# Side-chain replacements in a nanobody against a YugN-like protein

The surface covered by this nanobody consisted of several strands and their flanking loops on a YugN-like family protein from Thermoactinomycetaceae. The strands presented mostly polar and charged side chains, while the loops carried tryptophan, phenylalanine and proline rings.

Target sequence: MIFYDSKTKGIKKEFGEMEKLMKKLGFVRWSWDYERVTYDYKLSANGVSYYLRLSGDVVNDKRLEHPKALLELGTPVFSRHFFPHGLDDTAEVPEELKEEVQQLLNDLEKALLEEKK

Starting nanobody: QVQLVEYGGGSVQAGGYLRLSCVASGSSISYYDMGWYRQAPGKERELVASIERDGSTNYADSVKGRFTISRDNAKNTVYLQMNSLKPEDTAVYYCAAENLGFGHEAYWGQGTQVTVSS

The predicted pose of the binder on its target:
């Protein structure tokens, strides 16, 4: 499920700042290369693994893991995991996870929209 | 880019035990979710057990309480301890690795035979 209404898309933050912020929110840097990163929050329901994923692309002349690499964020995606068949982003949020997922989305937007001093 | 080789297959009597290992090369398994599938003759390949990067495990109902999956990232190896073996466990056992990255990568070993006699 893709959260098109989320305000995360287009937000830019430096990698060093993003790492601290996402760790505080309980997200884990799951996959990255020199130019891209995913931050994942793992959820579980009825023995099934799910992920709320927020991806970012480097948009300046730096490379990850440089702390000044500027990340531009995309839209949050909720996915169901079937090992080893990857992530299914067509899955709906199970009823028992709906409150937690909405809270994660709210916390994510609040933290990302805060201005750095 | 990861290569997987299974070891520890063989023949045992019902009630016996075996320990399978899957040795990875080419990349660290710390970047991968790992698991075991099996395929008996004339049947589809089925999940036996998986262990994610965070250590979370999942088991098929038919093996719960008898099999234990574990990982040793320092040795680049995944294990399947198989206790209380049954003739129904007879199959080729395959190691699998998955990276849930941008392009999704999945890799399979060539398999090791497990035979459980009555």
């Amino acid at each position: 499920m893709i959260f098109y209404d989320s305000k995360t898309k287009g937000i830019k933050k430096e990698f060093g700042e993003m790492e601290k912020l996402m760790k505080k929110l309980g997200f884990v840097r799951w996959s990255w290369d020199y130019e891209r990163v995913t931050y994942d929050y793992k959820l579980s329901a009825n023995g099934v693994s799910y992920y709320l994923r927020l991806s970012g692309d480097v948009v300046n002349d730096k490379r990850l893991e440089h702390p000044k690499a500027l990340l531009e964020l995309g839209t949050p995606v909720f996915s169901r995991h079937f090992f080893p068949h990857g992530l299914d982003d067509t899955a709906e949020v199970p009823e028992e996870l709906k409150e937690e997922v909405q809270q994660l989305l709210n916390d994510l937007e609040k933290a990302l929209l805060e201005e750095k001093k | 880019q990861v290569q997987l080789v299974e070891y520890g297959g063989g023949s045992v009597q019902a009630g016996g035990y075996l320990r399978l290992s899957c040795v990875a090369s080419g990349s660290s398994i710390s970047y991968y979710d790992m698991g075991w599938y099996r395929q008996a003759p004339g049947k589809e390949r089925e999940l036996v057990a998986s262990i994610e990067r965070d250590g979370s495990t999942n088991y098929a109902d038919s093996v719960k309480g008898r099999f234990t999956i574990s990982r040793d990232n320092a040795k680049n190896t995944v294990y399947l301890q198989m206790n209380s073996l049954k003739p129904e466990d007879t199959a080729v056992y395959y190691c699998a690795a998955e990276n849930l990255g941008f392009g999704h990568e999945a890799y399979w070993g060539q398999g090791t035979q497990v035979t459980v006699s009555s």

All structures and binding effects here came from prediction, not laboratory measurement. Numbering is sequential along each chain rather than by an antibody scheme.

## S56A+E98R+L100I

In the starting binder, S56 in CDR2 hydrogen-bonded to target K42. In CDR3, E98 bonded to target H81 and the backbone of H85 and G86, while L100 lay against target H81, G86 and L87. Computationally, the mutant bound far less favorably than the parent sequence. It had no reliable pose, and no single replacement could be blamed.

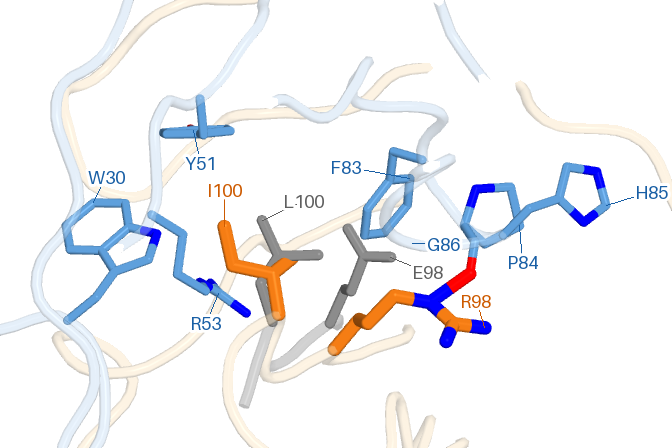
L100I and E98R near target H81's neighbors F83, H85 and G86, with old side chains gray, new ones orange and target residues blue. Throughout, dashed lines are the polar contacts of just the one model drawn; a bond that most other predictions lack is treated as absent in the text.

## A106L

Binder A106 in CDR3 only grazed target P84. Leucine made for a better predicted binder and was carried forward. It packed against that proline, suggesting that extra nonpolar contact outweighed the loss of hydrogen bonds from binder Y37 and R53 to the target backbone.

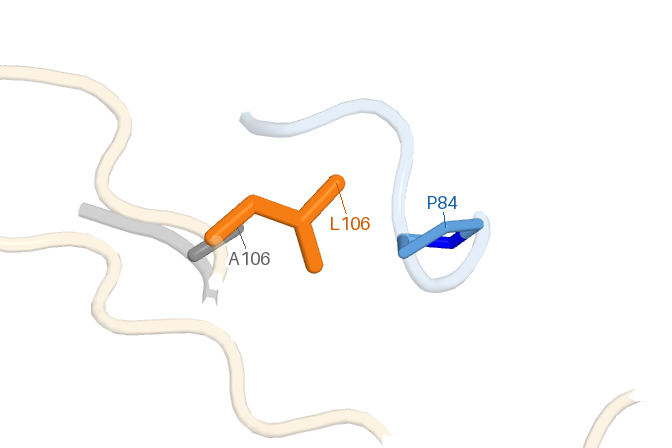
A106L beside target P84.

## G35W

Binder G35 in CDR1 made little contact with target F83. Engineered into the parent sequence, G35W loosened predicted binding. Tryptophan reached target H81 and F83, but binder D33 and L47 lost their packing against F83, so the large ring probably disturbed the existing fit.

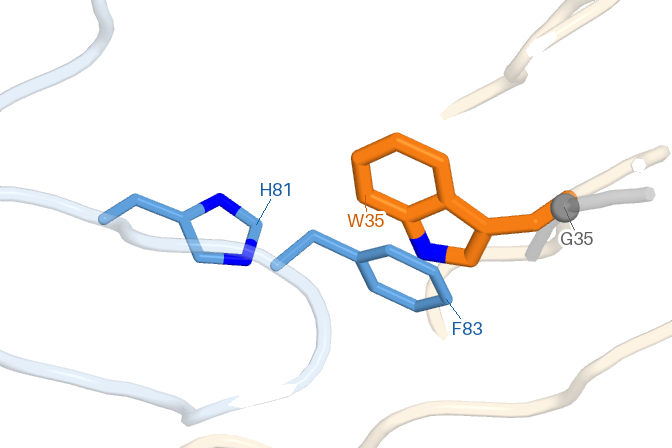
G35W with target H81 and F83.

## S50Q+E98P

Binder S50 in CDR2 rested against target F83, and E98 held the target's H81–G86 stretch. According to the model, S50Q+E98P greatly decreased binding. No trustworthy pose emerged. Proline cannot make glutamate's hydrogen bonds, though either replacement could have contributed.

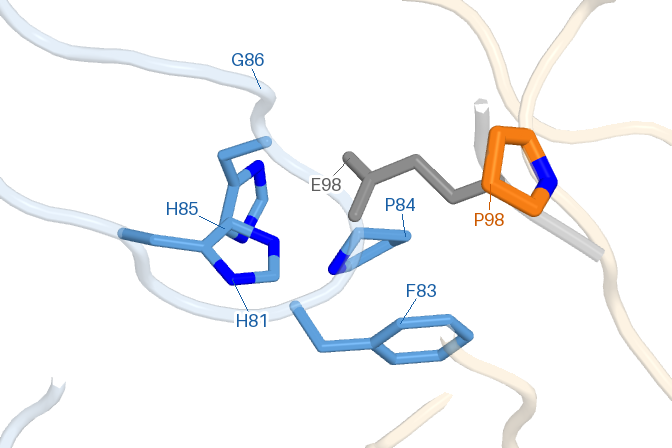
E98P laid onto the earlier design's pose, near target H81, F83, H85 and G86.

## Y31R+D33A

In CDR1, Y31 had no steady target contact, while D33 lay against target H81 and F83. The mutant was predicted to outperform the parent sequence and took its place.

Binder R31 brushed target W30 and W32, and A33 kept the F83 contact. Binder R53 gained a salt bridge to target D40, while E52 lost one to target K42. Removing a charge beside a phenyl ring may have helped, but neither replacement was tested alone.

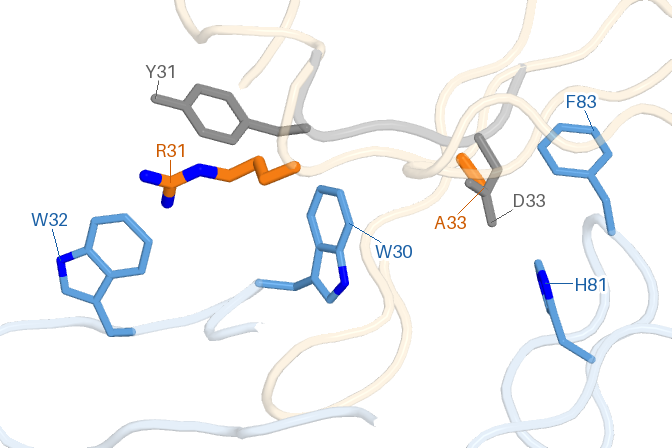
D33A and Y31R with target W30, W32, H81 and F83.

## A96F+G101F+L106I

In CDR3, A96 touched target F83, the G101 backbone bonded to target R53, and L106 met target P84. In the calculation, this mutant bound much less favorably than the parent sequence. It could not be placed confidently, so crowding by the two new rings remained a guess.

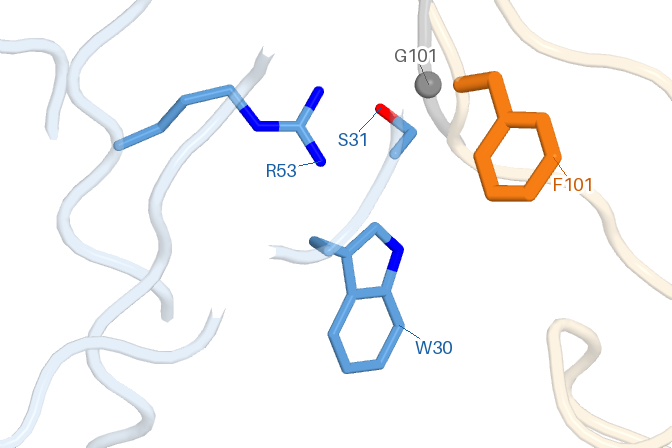
G101F near target W30, S31 and R53.

## S56D+F102L+L106V

Binder S56 bonded to target K42, F102 in CDR3 spread over target S31, W32 and R36–T38, and L106 contacted target P84. Together, the replacements made for a better predicted binder, which became the parent sequence.

Binder D56 formed a salt bridge with target K42 and a hydrogen bond to S44. L102 settled against target W32, D33 and R36, V106 retained the proline contact, and binder D54 gained packing against target W30. The new charge pair was a plausible contributor, although its effect was not isolated.

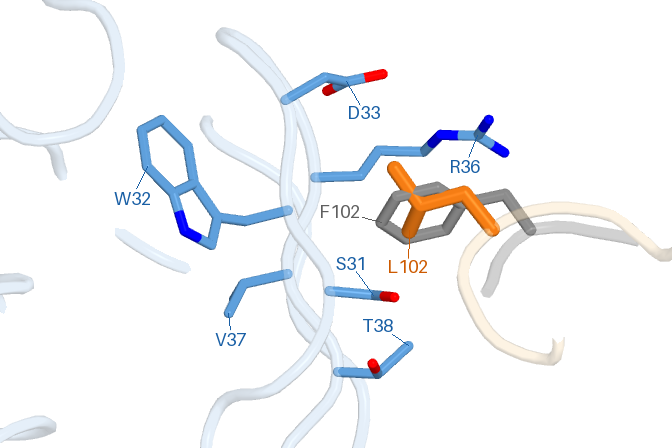
F102L among target S31, W32, D33 and R36.

## S30Y+E52Q+E98L

Binder S30 in CDR1 skimmed target W30, E52 in CDR2 bonded to target Y51 and H81, and E98 bonded to target H81 and the following loop. Introduced into the parent sequence, these replacements sharply loosened modelled binding. There was no dependable pose, but removing two hydrogen-bonding carboxylates was a likely cost.

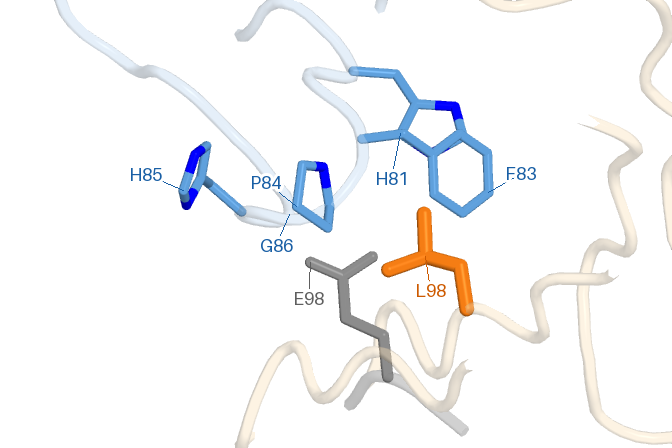
E98L near target H81, H85 and G86.

## E98Y+N99A

Next to binder E98 and its hydrogen bonds, N99 scarcely reached target S31. The model indicated that E98Y+N99A greatly decreased binding. The pose was again uncertain; tyrosine probably could not reproduce the bonding of a compact carboxylate.

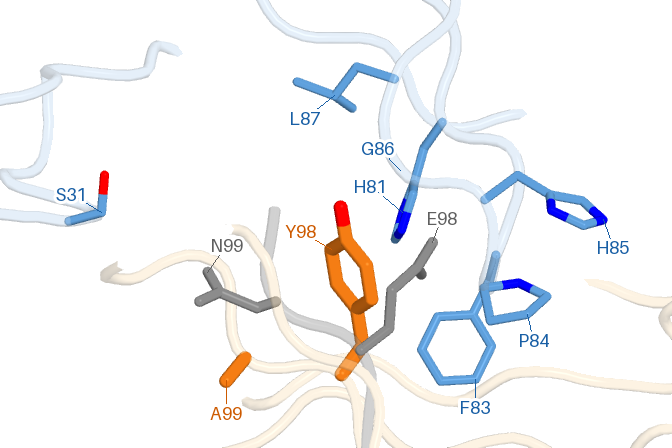
E98Y and N99A with target S31, H81, H85 and G86.

## E98M

This mutant changed only binder E98, which packed against target H81, F83 and P84 besides making its hydrogen bonds. It was predicted to underperform the parent sequence by a wide margin and gave no reliable pose.

Methionine has similar reach but accepts hydrogen bonds poorly, which pointed to the carboxylate as the important feature. That reading also fitted the mutants containing arginine, proline, leucine or tyrosine here.

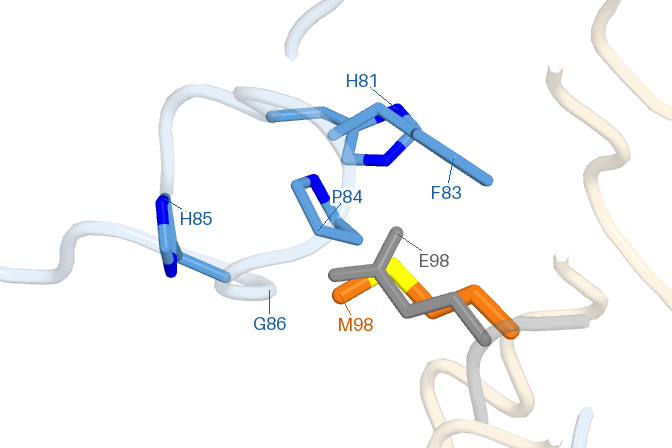
E98M with target H81, F83, P84, H85 and G86.

## D56Q

Binder D56 paired with target K42 and bonded to S44. Computationally, D56Q bound comparably to the parent sequence, which was retained. Glutamine hydrogen-bonded to target K42, S44, S49 and the G47 backbone, apparently compensating for the lost salt bridge.

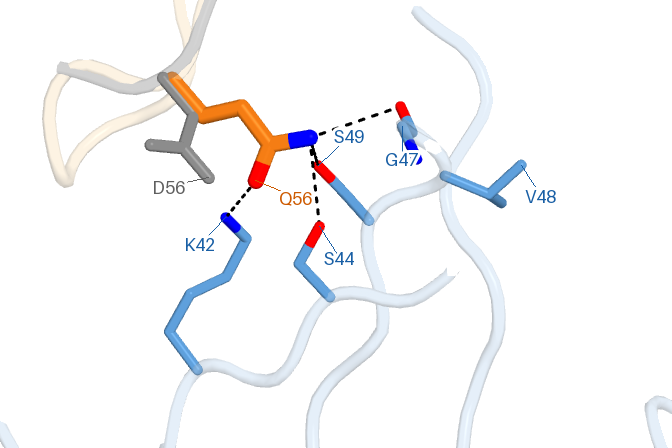
D56Q among target K42, S44, G47 and S49.

## R53I

Binder R53 in CDR2 lay against target W30 and paired with D40, despite sitting near the target's own R53. Isoleucine made for a worse predicted binder. It kept the tryptophan contact, so losing the salt bridge probably cost more than relieving the charge repulsion gained.

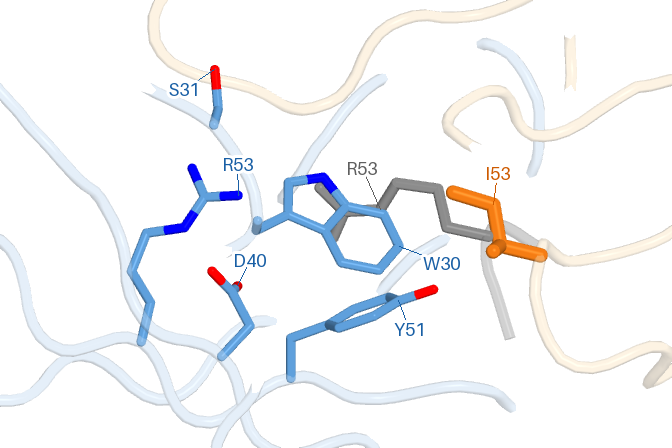
Binder R53I with target W30, D40 and R53.

## E52T

Binder E52 contacted target S49 and hydrogen-bonded to Y51 and H81. Built into the parent sequence, E52T greatly loosened predicted binding. Threonine only grazed target K42, S49 and Y51, and was presumably too short to maintain those bonds.

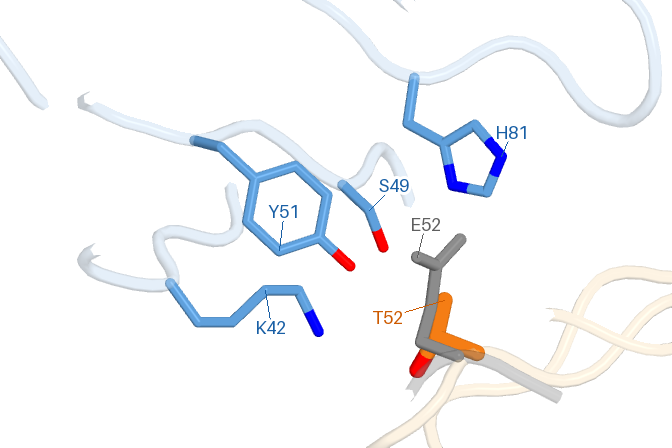
E52T with target K42, S49, Y51 and H81.

## R31Y+L102F+V106A

These replacements restored three starting residues. Binder R31 had brushed target W30–W32, L102 had met target W32, D33 and R36, and V106 had rested on target P84. According to the model, the reversions decreased binding.

Both aromatic side chains packed against target W32, but A106 hardly reached P84. Losing that contact was a plausible cause, consistent with the earlier A106L result.

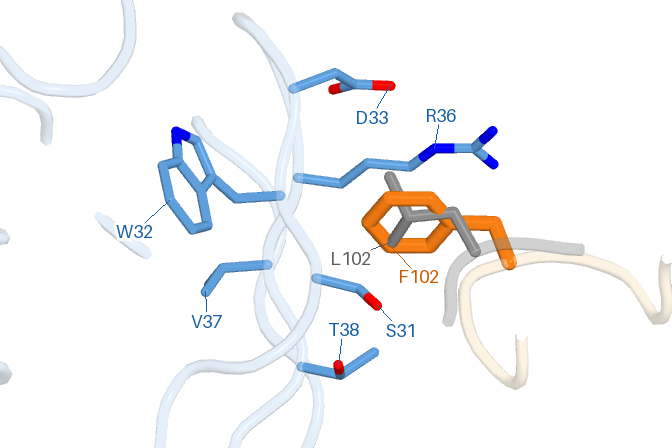
L102F near target S31, W32, R36 and T38.

## G35L+N58Y

Binder G35 lightly touched target F83, as N58 in CDR2 did target G47 and S49. The mutant's predicted binding fell far below that of the parent sequence, with no convincing pose. Bulk at position 35 may again have interfered, although N58Y could not be excluded.

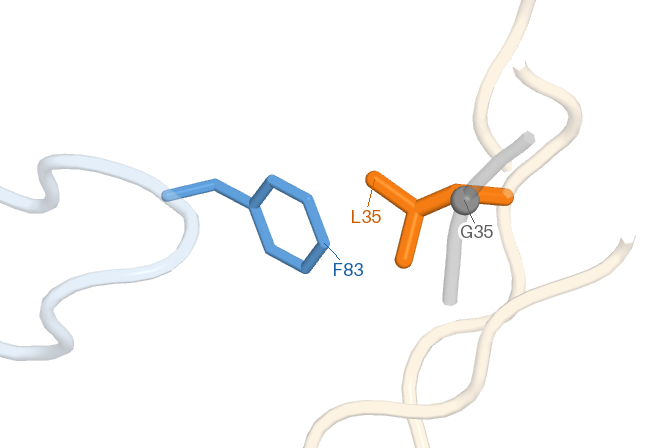
G35L beside target F83.

## G101V

Binder G101 hydrogen-bonded through its backbone to target R53. Computationally, G101V bound far less favorably than the parent sequence. Valine lost that bond and only skimmed target T38 and R53. Glycine probably allowed a close approach or a backbone shape that larger residues resist, which would also fit the mutant containing G101F.

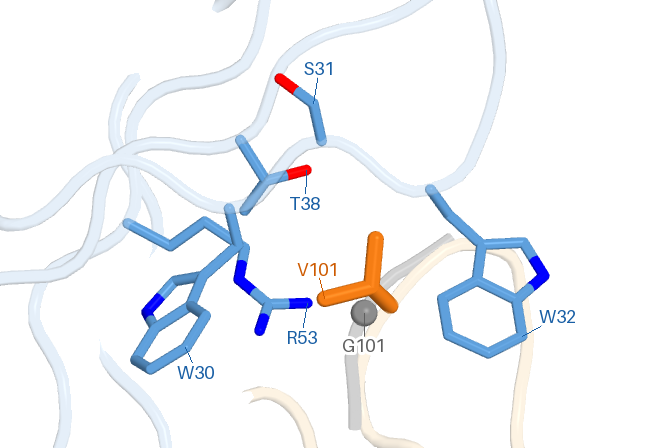
G101V with target W32, T38 and R53.

## L102F

Binder L102 sat against target W32, D33 and R36. Phenylalanine made for an essentially unchanged predicted binder, and leucine stayed. The ring covered target S31, W32 and R36–T38 without evident benefit, suggesting that the triple reversion had suffered from position 31, position 106 or both.

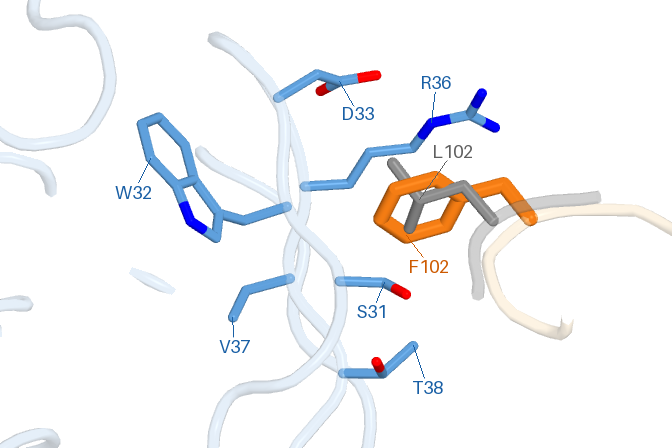
L102F with target S31, W32, D33, R36, V37 and T38.

## The resulting design and the target's preferences

The best design carried Y31R+D33A+S56D+F102L+A106V. It was predicted to bind far better than the start, with a confidently modelled interface.

Final nanobody: QVQLVEYGGGSVQAGGYLRLSCVASGSSISRYAMGWYRQAPGKERELVASIERDGDTNYADSVKGRFTISRDNAKNTVYLQMNSLKPEDTAVYYCAAENLGLGHEVYWGQGTQVTVSS

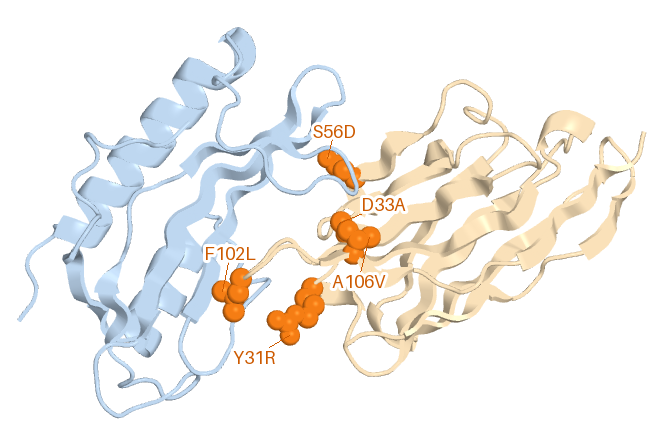
The whole final complex, with the target pale blue, the binder pale orange and side chains differing from the start as orange spheres.

The predictions favored a polar core of binder E98 and E52, which together engaged target Y51, H81 and the H85–G86 backbone. They also favored glycine at binder position 101, against target R53, and arginine at binder position 53, paired with target D40.

Around target F83 and P84, the preferred design used binder A33, Y37, L47, S50 and A96, plus valine or leucine at 106. Binder position 56 accepted aspartate or glutamine, and 102 accepted leucine or phenylalanine. The predictions argued against bulk at binder positions 35 and 101, shortening E52, and any of the tested replacements for E98.